# Fitting an antibody Fv to a cellobiose-specific IIB component

A surface that mixes charged and nonpolar groups poses a chemical problem: a binder must cover the oily parts without stripping the polar ones of water and leaving them unpartnered. The site studied here, on the cellobiose-specific IIB component of a Bacillota phosphotransferase system, was such a surface. All structures and effects on binding described below came from computational prediction, not from laboratory experiments.

Target sequence: MVRIIVCCSQGMSSSALMQKMRSYITNAGVDAEVKAATTSQIMSAEMDFDIVMLGPQIRFEKKKLQAAFPDKVIEVIPMQSYGRLDGEGVVKFGLRLLEEKKG

Starting Fv: VH: EVQLVESGGGLVQPGGSLRLSCAASGFDLERYYMHWVRQAPGKGLEWVAYIDGYLGYTSYADSVKGRFTISADTSKNTAYLQMNSLRAEDTAVYYCARGLDPSAPEGGGSGLLTMGYWGQGTLVTVSS VL: DIQMTQSPSSLSASVGDRVTITCRASQSVRNYLAWYQQKPGKAPKLLIYSASYLQSGVPSRFSGSRSGTDFTLTISSLQPEDFATYYCQQGLYLPFTFGQGTKVEIK

In silico complex, binder last:
Amino acid sequence: MVRIIVCCSQGMSSSALMQKMRSYITNAGVDAEVKAATTSQIMSAEMDFDIVMLGPQIRFEKKKLQAAFPDKVIEVIPMQSYGRLDGEGVVKFGLRLLEEKKG
Amino acid sequence: EVQLVESGGGLVQPGGSLRLSCAASGFDLERYYMHWVRQAPGKGLEWVAYIDGYLGYTSYADSVKGRFTISADTSKNTAYLQMNSLRAEDTAVYYCARGLDPSAPEGGGSGLLTMGYWGQGTLVTVSS
Amino acid sequence: DIQMTQSPSSLSASVGDRVTITCRASQSVRNYLAWYQQKPGKAPKLLIYSASYLQSGVPSRFSGSRSGTDFTLTISSLQPEDFATYYCQQGLYLPFTFGQGTKVEIK
Repeated sequence: MVRIIVCCSQGMSSSALMQKMRSYITNAGVDAEVKAATTSQIMSAEMDFDIVMLGPQIRFEKKKLQAAFPDKVIEVIPMQSYGRLDGEGVVKFGLRLLEEKKG
Repeated sequence: EVQLVESGGGLVQPGGSLRLSCAASGFDLERYYMHWVRQAPGKGLEWVAYIDGYLGYTSYADSVKGRFTISADTSKNTAYLQMNSLRAEDTAVYYCARGLDPSAPEGGGSGLLTMGYWGQGTLVTVSS
Repeated sequence: DIQMTQSPSSLSASVGDRVTITCRASQSVRNYLAWYQQKPGKAPKLLIYSASYLQSGVPSRFSGSRSGTDFTLTISSLQPEDFATYYCQQGLYLPFTFGQGTKVEIK
């Protein structure tokens, strides 16, 4: 089970994107789950995750989170995928990065 | 106060090269998307390229891809447009522009790439 | 590429008139639409972003709205300083594209 965290400020775009991601996961039979969390929750809570996808407005958190979690995938949602609500694209991107990082 | 000052324009022969500079003040370039937009004499606006000042990601219009390179030097708070293999159709006033602050309403969505602040422009003329 | 079609190409109006400029996207760009004002010899100035958000420092007589792929810039009471060319621009799909412009002349 790949655990994907979507970390965005609140807004309709982030909720809609996550619904599209979950729909793709279900329809394609991908062994993954998607949860929302704040950067504070990621840093302070014991969370089990493989991938953090950051919303564009908090892209500055990438370097800090990657330093705190050097073995995890920490990446900003591509602007085109975010604007288009391309849930399939975001899931595939995250999984590709995870495979590349693990070697 | 946000200020953007373009420089480096001039007359160049087809096939030649120029480097445009966009000196920024009143903000840290590293925080924003920076754009180049051009306007041919008597014509409308054409987006050319952007760079994410923080992550360094770039994108280009098809008309300039492979010939133009956008870059930024955050230590000098300056963005650049390296223009190679210039053609007559590249003749235009070139503007640099800055995206909106991520904290503004919609600043992290459509606002992030919106061209909120513009320089005065620099003229590039490509002629034999 | 997303084509942005503005209407009208030019118009003349009197001070105090309500002016409406439209912009149609060739496909949905959601709310990723901005409006710019450009006066002769000057750089463009952002008026509206995200279809309907007024940029800081822009007079409240300017407003923007969206209906599907159709976008509208409205000037509620035209002022002499509003003589300019207006451009819409979509920011969702690369390359970002502008409309051809609408020239507003004051009678």

Numbering runs sequentially along each chain. Binder residues are marked VH or VL, and unmarked residues belong to the target.

In the starting model, VH gathered around the helical residues Arg59, Phe60 and Lys63, with VH Asp52 forming a salt bridge to Arg59. It also reached Pro56, Glu75, Val76 and Met79, while VL covered Gln80 and Gly83 through Leu85. Each mutant was built from and compared with the reference, the best design up to that point.

## 1. VH p.Tyr54His

Once VH p.Tyr54His was introduced, the Fv became a weaker binder in the prediction. The CDR-H2 tyrosine had rested against Arg59, Phe60 and Lys63 and hydrogen-bonded to the Phe60 backbone. Histidine kept the packing but lost that bond, and a new backbone hydrogen bond from VH Pro102 to Gln57 did not compensate. Its smaller, more polar ring may have covered this patch less well.

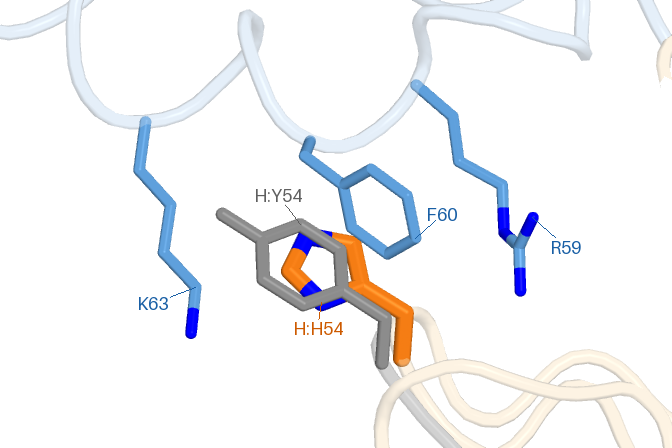
VH p.Tyr54His beside Arg59, Phe60 and Lys63, with the old side chain gray, the new one orange and target residues blue. In every panel, a dashed line is a polar contact in that particular model; some don't hold up in repeat predictions, and the text doesn't count them.

## 2. VH p.Leu55Glu

The VH p.Leu55Glu mutant was expected to bind far less avidly than the reference. This CDR-H2 leucine had lain against Arg59 and Val76. The mutant could not be placed reliably on the target, so its contacts were unknown. Plausibly, a carboxylate was costly to bury beside valine and near Glu75, even with an arginine close by.

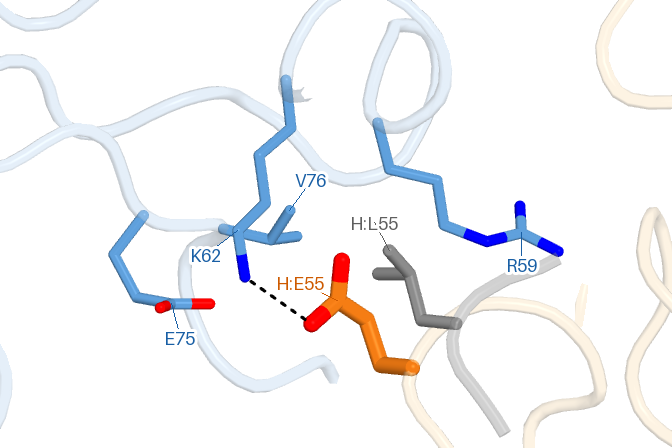
VH p.Leu55Glu with Arg59, Lys62, Glu75 and Val76.

## 3. VH p.Tyr33Arg

According to the model, VH p.Tyr33Arg probably impaired binding severely. The CDR-H1 tyrosine had leaned on Arg59, and the mutant yielded no trustworthy binding geometry. Trading an aromatic ring for a positive charge next to that arginine presumably replaced favorable packing with repulsion.

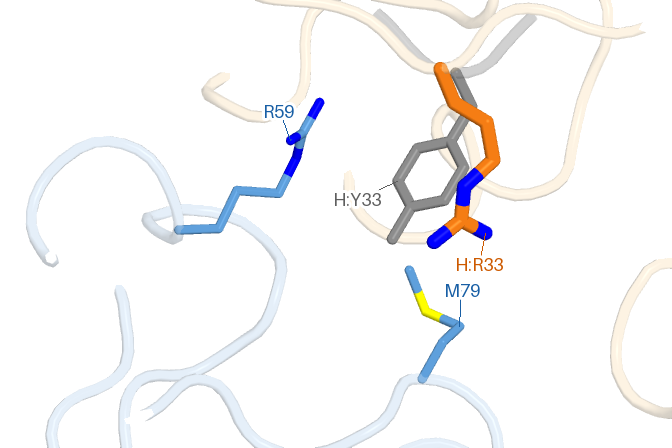
VH p.Tyr33Arg with Arg59 and Met79.

## 4. VH p.Tyr57Arg

Tighter binding to the target was computed for VH p.Tyr57Arg. The CDR-H2 tyrosine had hydrogen-bonded to Glu75, on a target strand. Arginine formed a salt bridge with that residue and also hydrogen-bonded to the Val76 backbone. Its long, positive side chain carries several hydrogen-bond donors, which likely suited an acid lying beside an accessible carbonyl. This mutant became the reference.

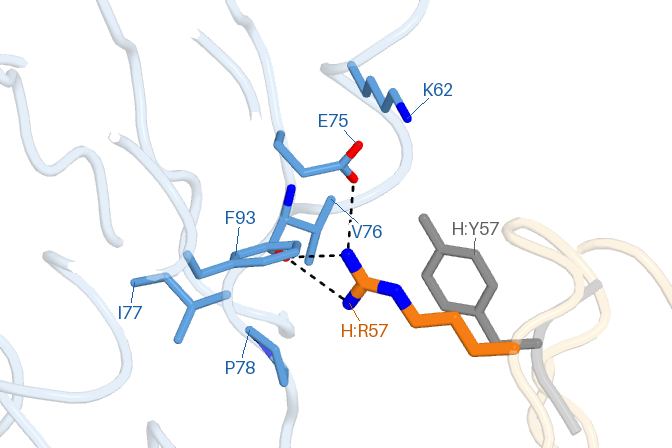
VH p.Tyr57Arg with Lys62, Glu75, Val76, Ile77, Pro78 and Phe93.

## 5. VH p.Ala104Leu

Following VH p.Ala104Leu, the Fv was predicted to bind about as tightly as the reference. Neither residue made lasting contact with the target from this CDR-H3 position, so the extra hydrophobic surface apparently had nothing to cover. Alanine was retained.

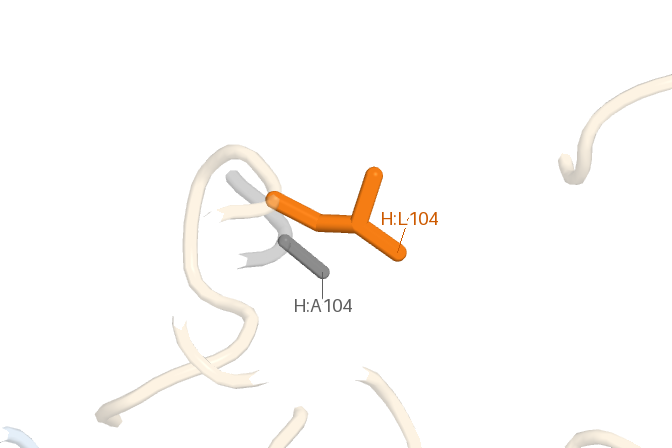
VH p.Ala104Leu, with no target residue near enough to be drawn.

## 6. VH p.Tyr54Phe

Our calculations indicated that VH p.Tyr54Phe was roughly neutral toward complex formation. Phenylalanine stayed against Arg59 and Phe60 but gave up the Lys63 contact and the backbone hydrogen bond. That bond therefore seemed dispensable, and the histidine mutant had more likely suffered from the character of its ring. The reference kept tyrosine.

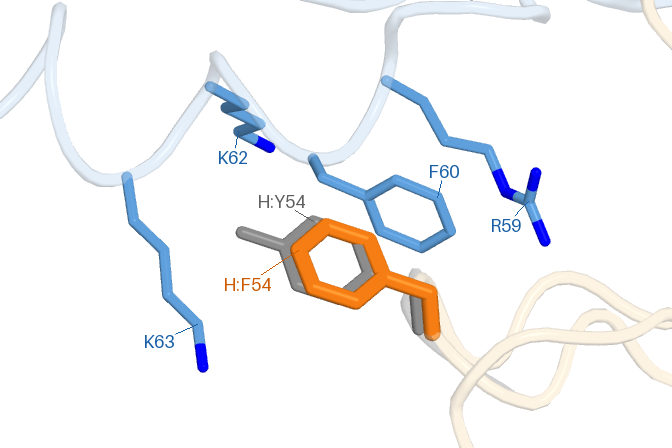
VH p.Tyr54Phe with Arg59, Phe60, Lys62 and Lys63.

## 7. VL p.Gly91Leu

With VL p.Gly91Leu in place, the Fv became a tighter binder in the model. Contacts did not explain this, since neither residue engaged the target persistently. Leucine might have steadied CDR-L3, whose next residues met Gln80, Gly83 and Arg84, but that remained conjecture. The substitution was carried into the new reference.

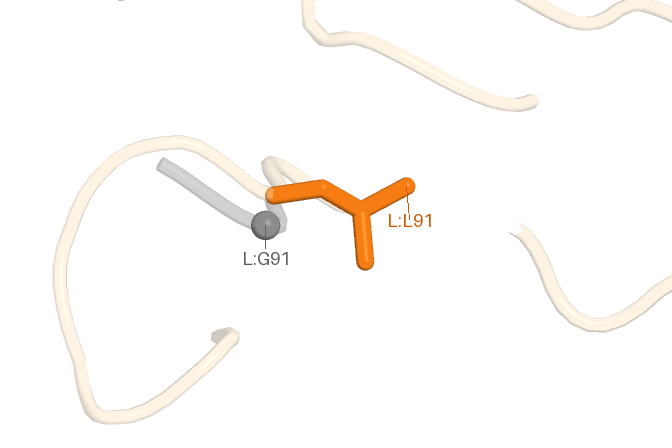
VL p.Gly91Leu, with no target residue within drawing range.

## 8. VL p.Tyr93Trp

The VL p.Tyr93Trp mutant was expected to bind much as the reference did. Both CDR-L3 side chains lay against Arg84. Aromatic faces pair well with arginine, and tyrosine evidently supplied enough surface already, so it stayed.

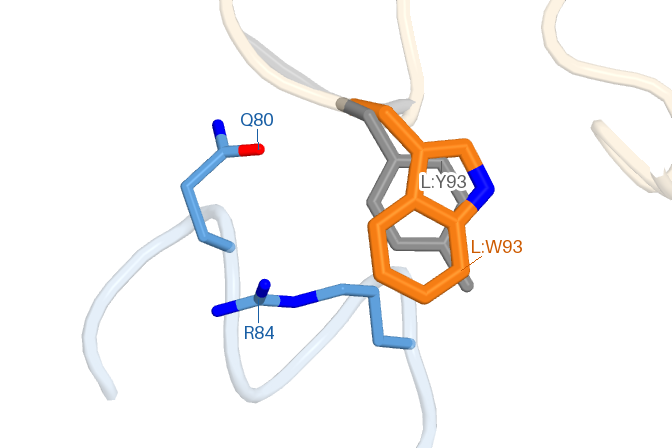
VL p.Tyr93Trp with Gln80 and Arg84.

## 9. VH p.Tyr50Phe

In the prediction, VH p.Tyr50Phe probably impaired binding. The CDR-H2 tyrosine had only grazed Gln80, but phenylalanine had no stable target contact at all, and VH Leu112 also lost its contact with Gln57. Since only a hydroxyl was removed, that group appeared to matter, perhaps as a polar partner for the glutamine amide.

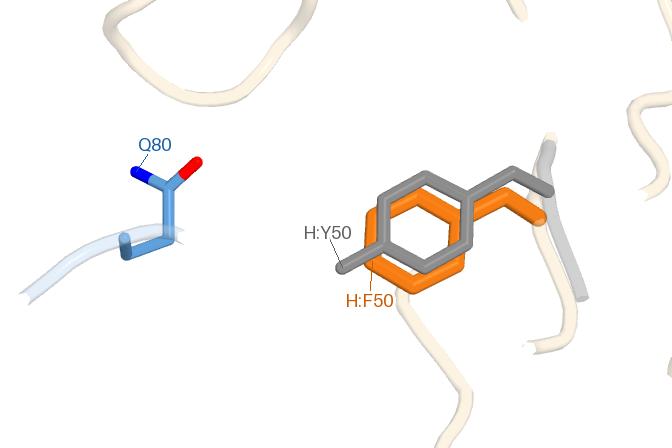
VH p.Tyr50Phe with Gln80.

## 10. VH p.Gly109Ile + VL p.Phe96Leu

Essentially unaltered binding was computed for VH p.Gly109Ile + VL p.Phe96Leu. In CDR-H3, glycine had brushed Met79 and Tyr82, whereas isoleucine settled against both and against Pro56 and Gln57. In CDR-L3, leucine lost the contact that phenylalanine had made with Gln80. Elsewhere, VH Glu30 gained a salt bridge to Lys63. Gains and losses may have canceled, but the substitutions could not be judged separately, and the pair was not adopted.

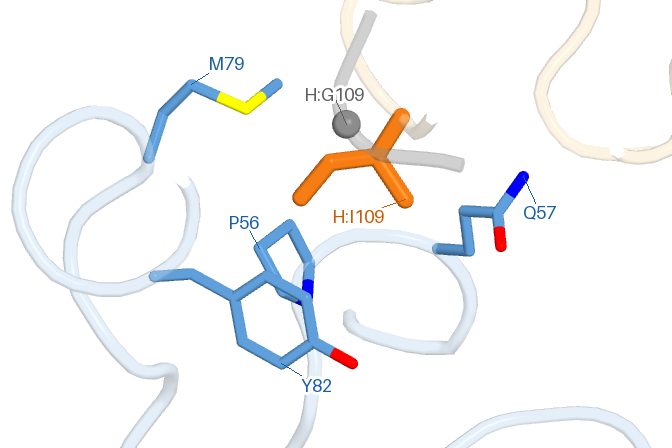
VH p.Gly109Ile with Pro56, Gln57, Met79 and Tyr82.

## 11. VH p.Tyr50Gly + VH p.Leu112Arg

Following VH p.Tyr50Gly + VH p.Leu112Arg, the Fv was predicted to bind far less tightly. Glycine removed the light contact with Gln80. In CDR-H3, leucine had nestled against Pro56, Gln57 and Met79, while arginine brought a positive charge close to Arg59. The binder shifted, and VL Arg30, VL Tyr32 and VL Leu92 lost their packing with Leu85, Gly83 and Arg84, respectively. Charge repulsion and the missing aromatic ring were both plausible causes.

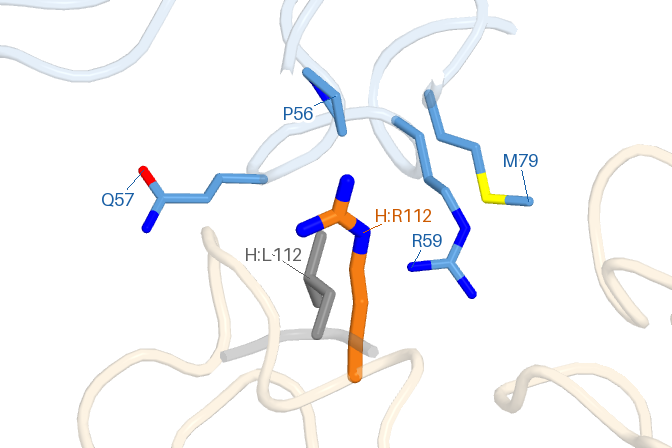
VH p.Leu112Arg with Pro56, Gln57, Arg59 and Met79.

## 12. VH p.Tyr54Arg

Our calculations indicated that VH p.Tyr54Arg disfavored complex formation. Arginine still lay along Arg59 and Phe60 but no longer reached Lys63, and VH Pro102 lost contact with Phe60. A cation was probably unwelcome in this basic patch. Taken with the histidine and phenylalanine mutants, the result suggested a preference for an uncharged, six-membered aromatic ring.

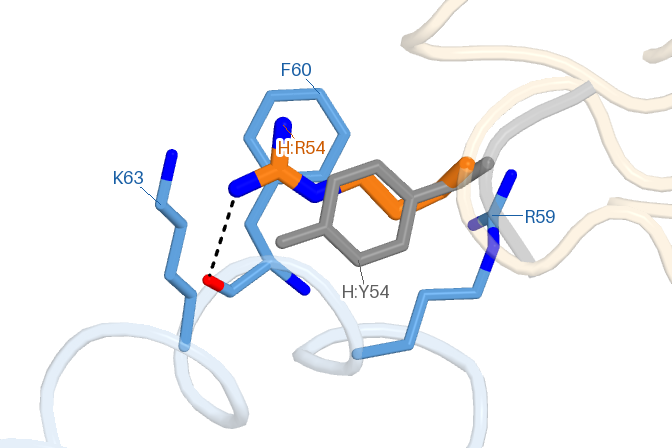
VH p.Tyr54Arg with Arg59, Phe60 and Lys63.

## 13. VH p.Gly108Ser

Once VH p.Gly108Ser was introduced, the modelled Fv became neither a tighter nor a weaker binder. This CDR-H3 glycine had skimmed Gln57, and serine made similarly faint contact with Ser13, Gln57 and Tyr82. The small side chain seemed to fit without finding a firm partner, and glycine was kept.

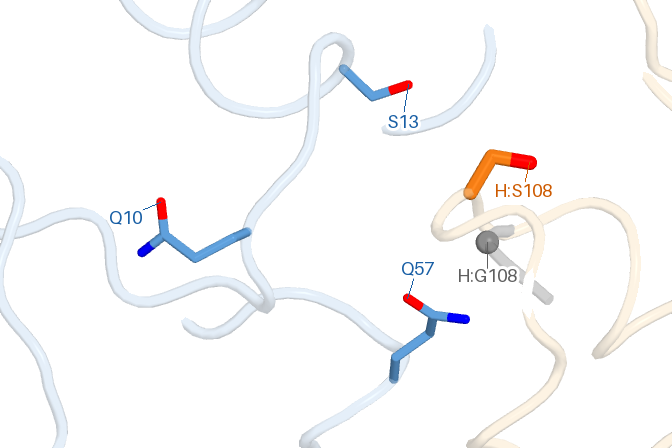
VH p.Gly108Ser with Gln10, Ser13 and Gln57.

## 14. VH p.Leu112Gln

The VH p.Leu112Gln mutant was expected to bind less avidly than the reference. Glutamine preserved the Met79 contact but exchanged leucine's packing against Pro56 and Gln57 for hydrogen bonds to Arg59 and the Pro56 backbone. An interface hydrogen bond must first repay the cost of displacing water, and here the new bonds apparently did not make up for the lost nonpolar fit.

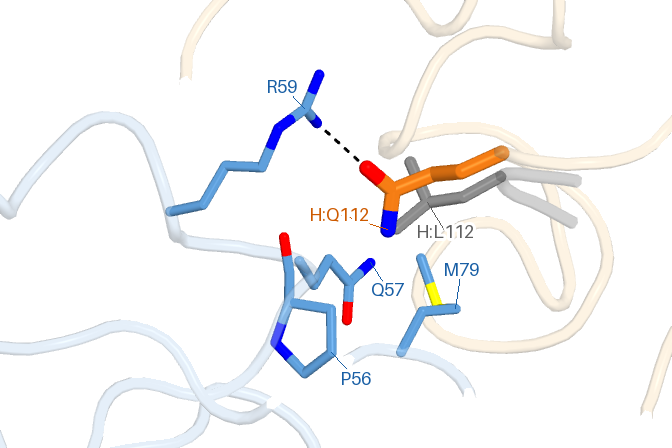
VH p.Leu112Gln with Pro56, Gln57, Arg59 and Met79.

## 15. VH p.Gly107Asp + VL p.Phe96Leu

By the model's estimate, VH p.Gly107Asp + VL p.Phe96Leu probably improved binding. The CDR-H3 glycine had only lightly met Gln10 and Gln57. Aspartate rested against Gly11 and hydrogen-bonded to the backbone of Met12 and Ser13, where a loop enters a helix. Free backbone NH groups at the start of a helix are natural partners for a carboxylate.

The VL leucine again gave up the Gln80 contact. VL Arg30 gained a hydrogen bond to Ser13, while VH Tyr33 and VH Leu112 parted from Met79. The aspartate offered an appealing explanation, but neither substitution was tested alone, so the gain belonged to the pair. Both entered the reference.

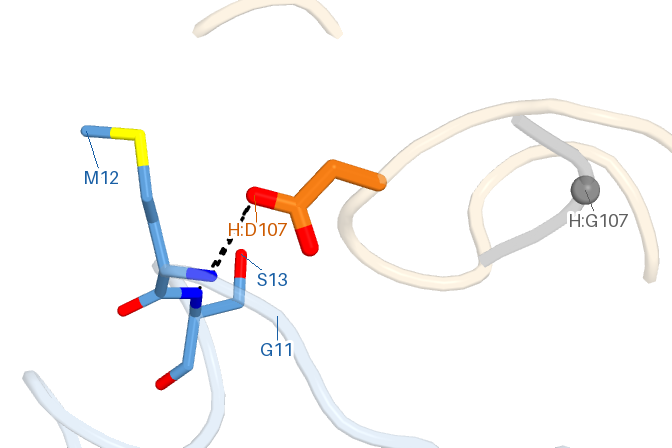
VH p.Gly107Asp with Gly11, Met12 and Ser13, the old binder superimposed on the new pose.

## 16. VH p.Gly108Ile + VL p.Leu94Tyr

Weaker binding was computed for VH p.Gly108Ile + VL p.Leu94Tyr. Glycine had hovered at the edge of Ser13, Met79 and Tyr82, whereas isoleucine pressed against Gln57. In CDR-L3, tyrosine met Gln80 as leucine had. VH Tyr33 and VH Leu112 regained Met79, but VH Pro102 left Phe60, and VH Asp107 lost its hydrogen bonds to Met12 and Ser13. The branched side chain may have displaced its aspartate neighbor, although a contribution from the VL substitution could not be excluded. Neither was kept.

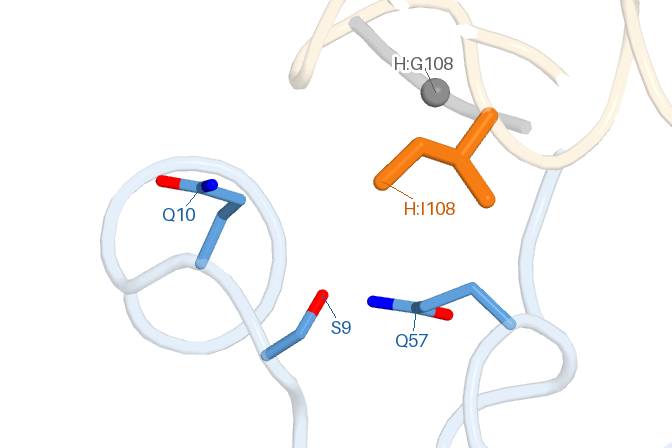
VH p.Gly108Ile with Ser9, Gln10 and Gln57, the old binder superimposed on the new pose.

## The resulting design

The best design was mutant 15, which carried VH p.Tyr57Arg + VH p.Gly107Asp + VL p.Gly91Leu + VL p.Phe96Leu. It was predicted to bind far better than the starting Fv, and its interface was modelled with confidence.

Final Fv: VH: EVQLVESGGGLVQPGGSLRLSCAASGFDLERYYMHWVRQAPGKGLEWVAYIDGYLGRTSYADSVKGRFTISADTSKNTAYLQMNSLRAEDTAVYYCARGLDPSAPEDGGSGLLTMGYWGQGTLVTVSS VL: DIQMTQSPSSLSASVGDRVTITCRASQSVRNYLAWYQQKPGKAPKLLIYSASYLQSGVPSRFSGSRSGTDFTLTISSLQPEDFATYYCQQLLYLPLTFGQGTKVEIK

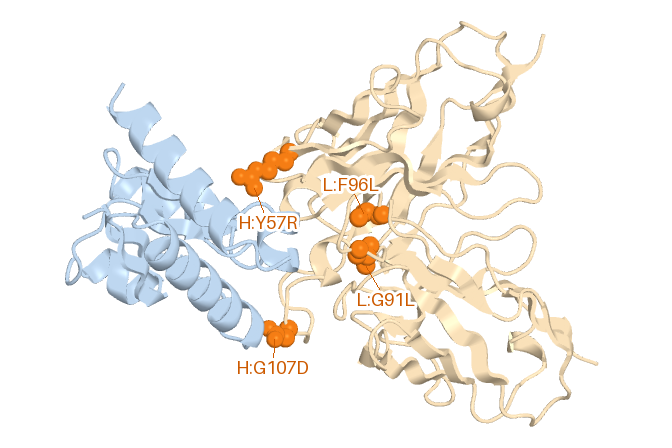
The final complex, with the target pale blue, the binder pale orange and side chains that differ from the start shown as orange spheres.

## What the target wanted from a binder

Around Arg59 and Phe60, the predictions favored aromatic and nonpolar cover: tyrosine at VH 33, tyrosine or phenylalanine at VH 54, and leucine at VH 55 and VH 112. The salt bridge from VH Asp52 was present in both the first and final models but was never varied.

Polar groups were favored where they had well-placed partners. These were arginine at VH 57 for Glu75 and the Val76 backbone, and tyrosine at VH 50, whose hydroxyl bonded to Gln80 in the final model. Aspartate at VH 107, facing the backbone of Met12 and Ser13, was favored in combination with leucine at VL 96.

VL covered Gln80 through Leu85, with either tyrosine or tryptophan at VL 93 serving against Arg84. Leucine was preferred to glycine at VL 91, for reasons the contacts did not reveal.

The predictions argued against adding positive charge near Arg59, replacing the interface leucines VH 55 and VH 112 with polar or charged residues, and removing the VH Tyr50 hydroxyl. More tentatively, they disfavored bulk next to VH Asp107. Extra contacts alone did not ensure better predicted binding.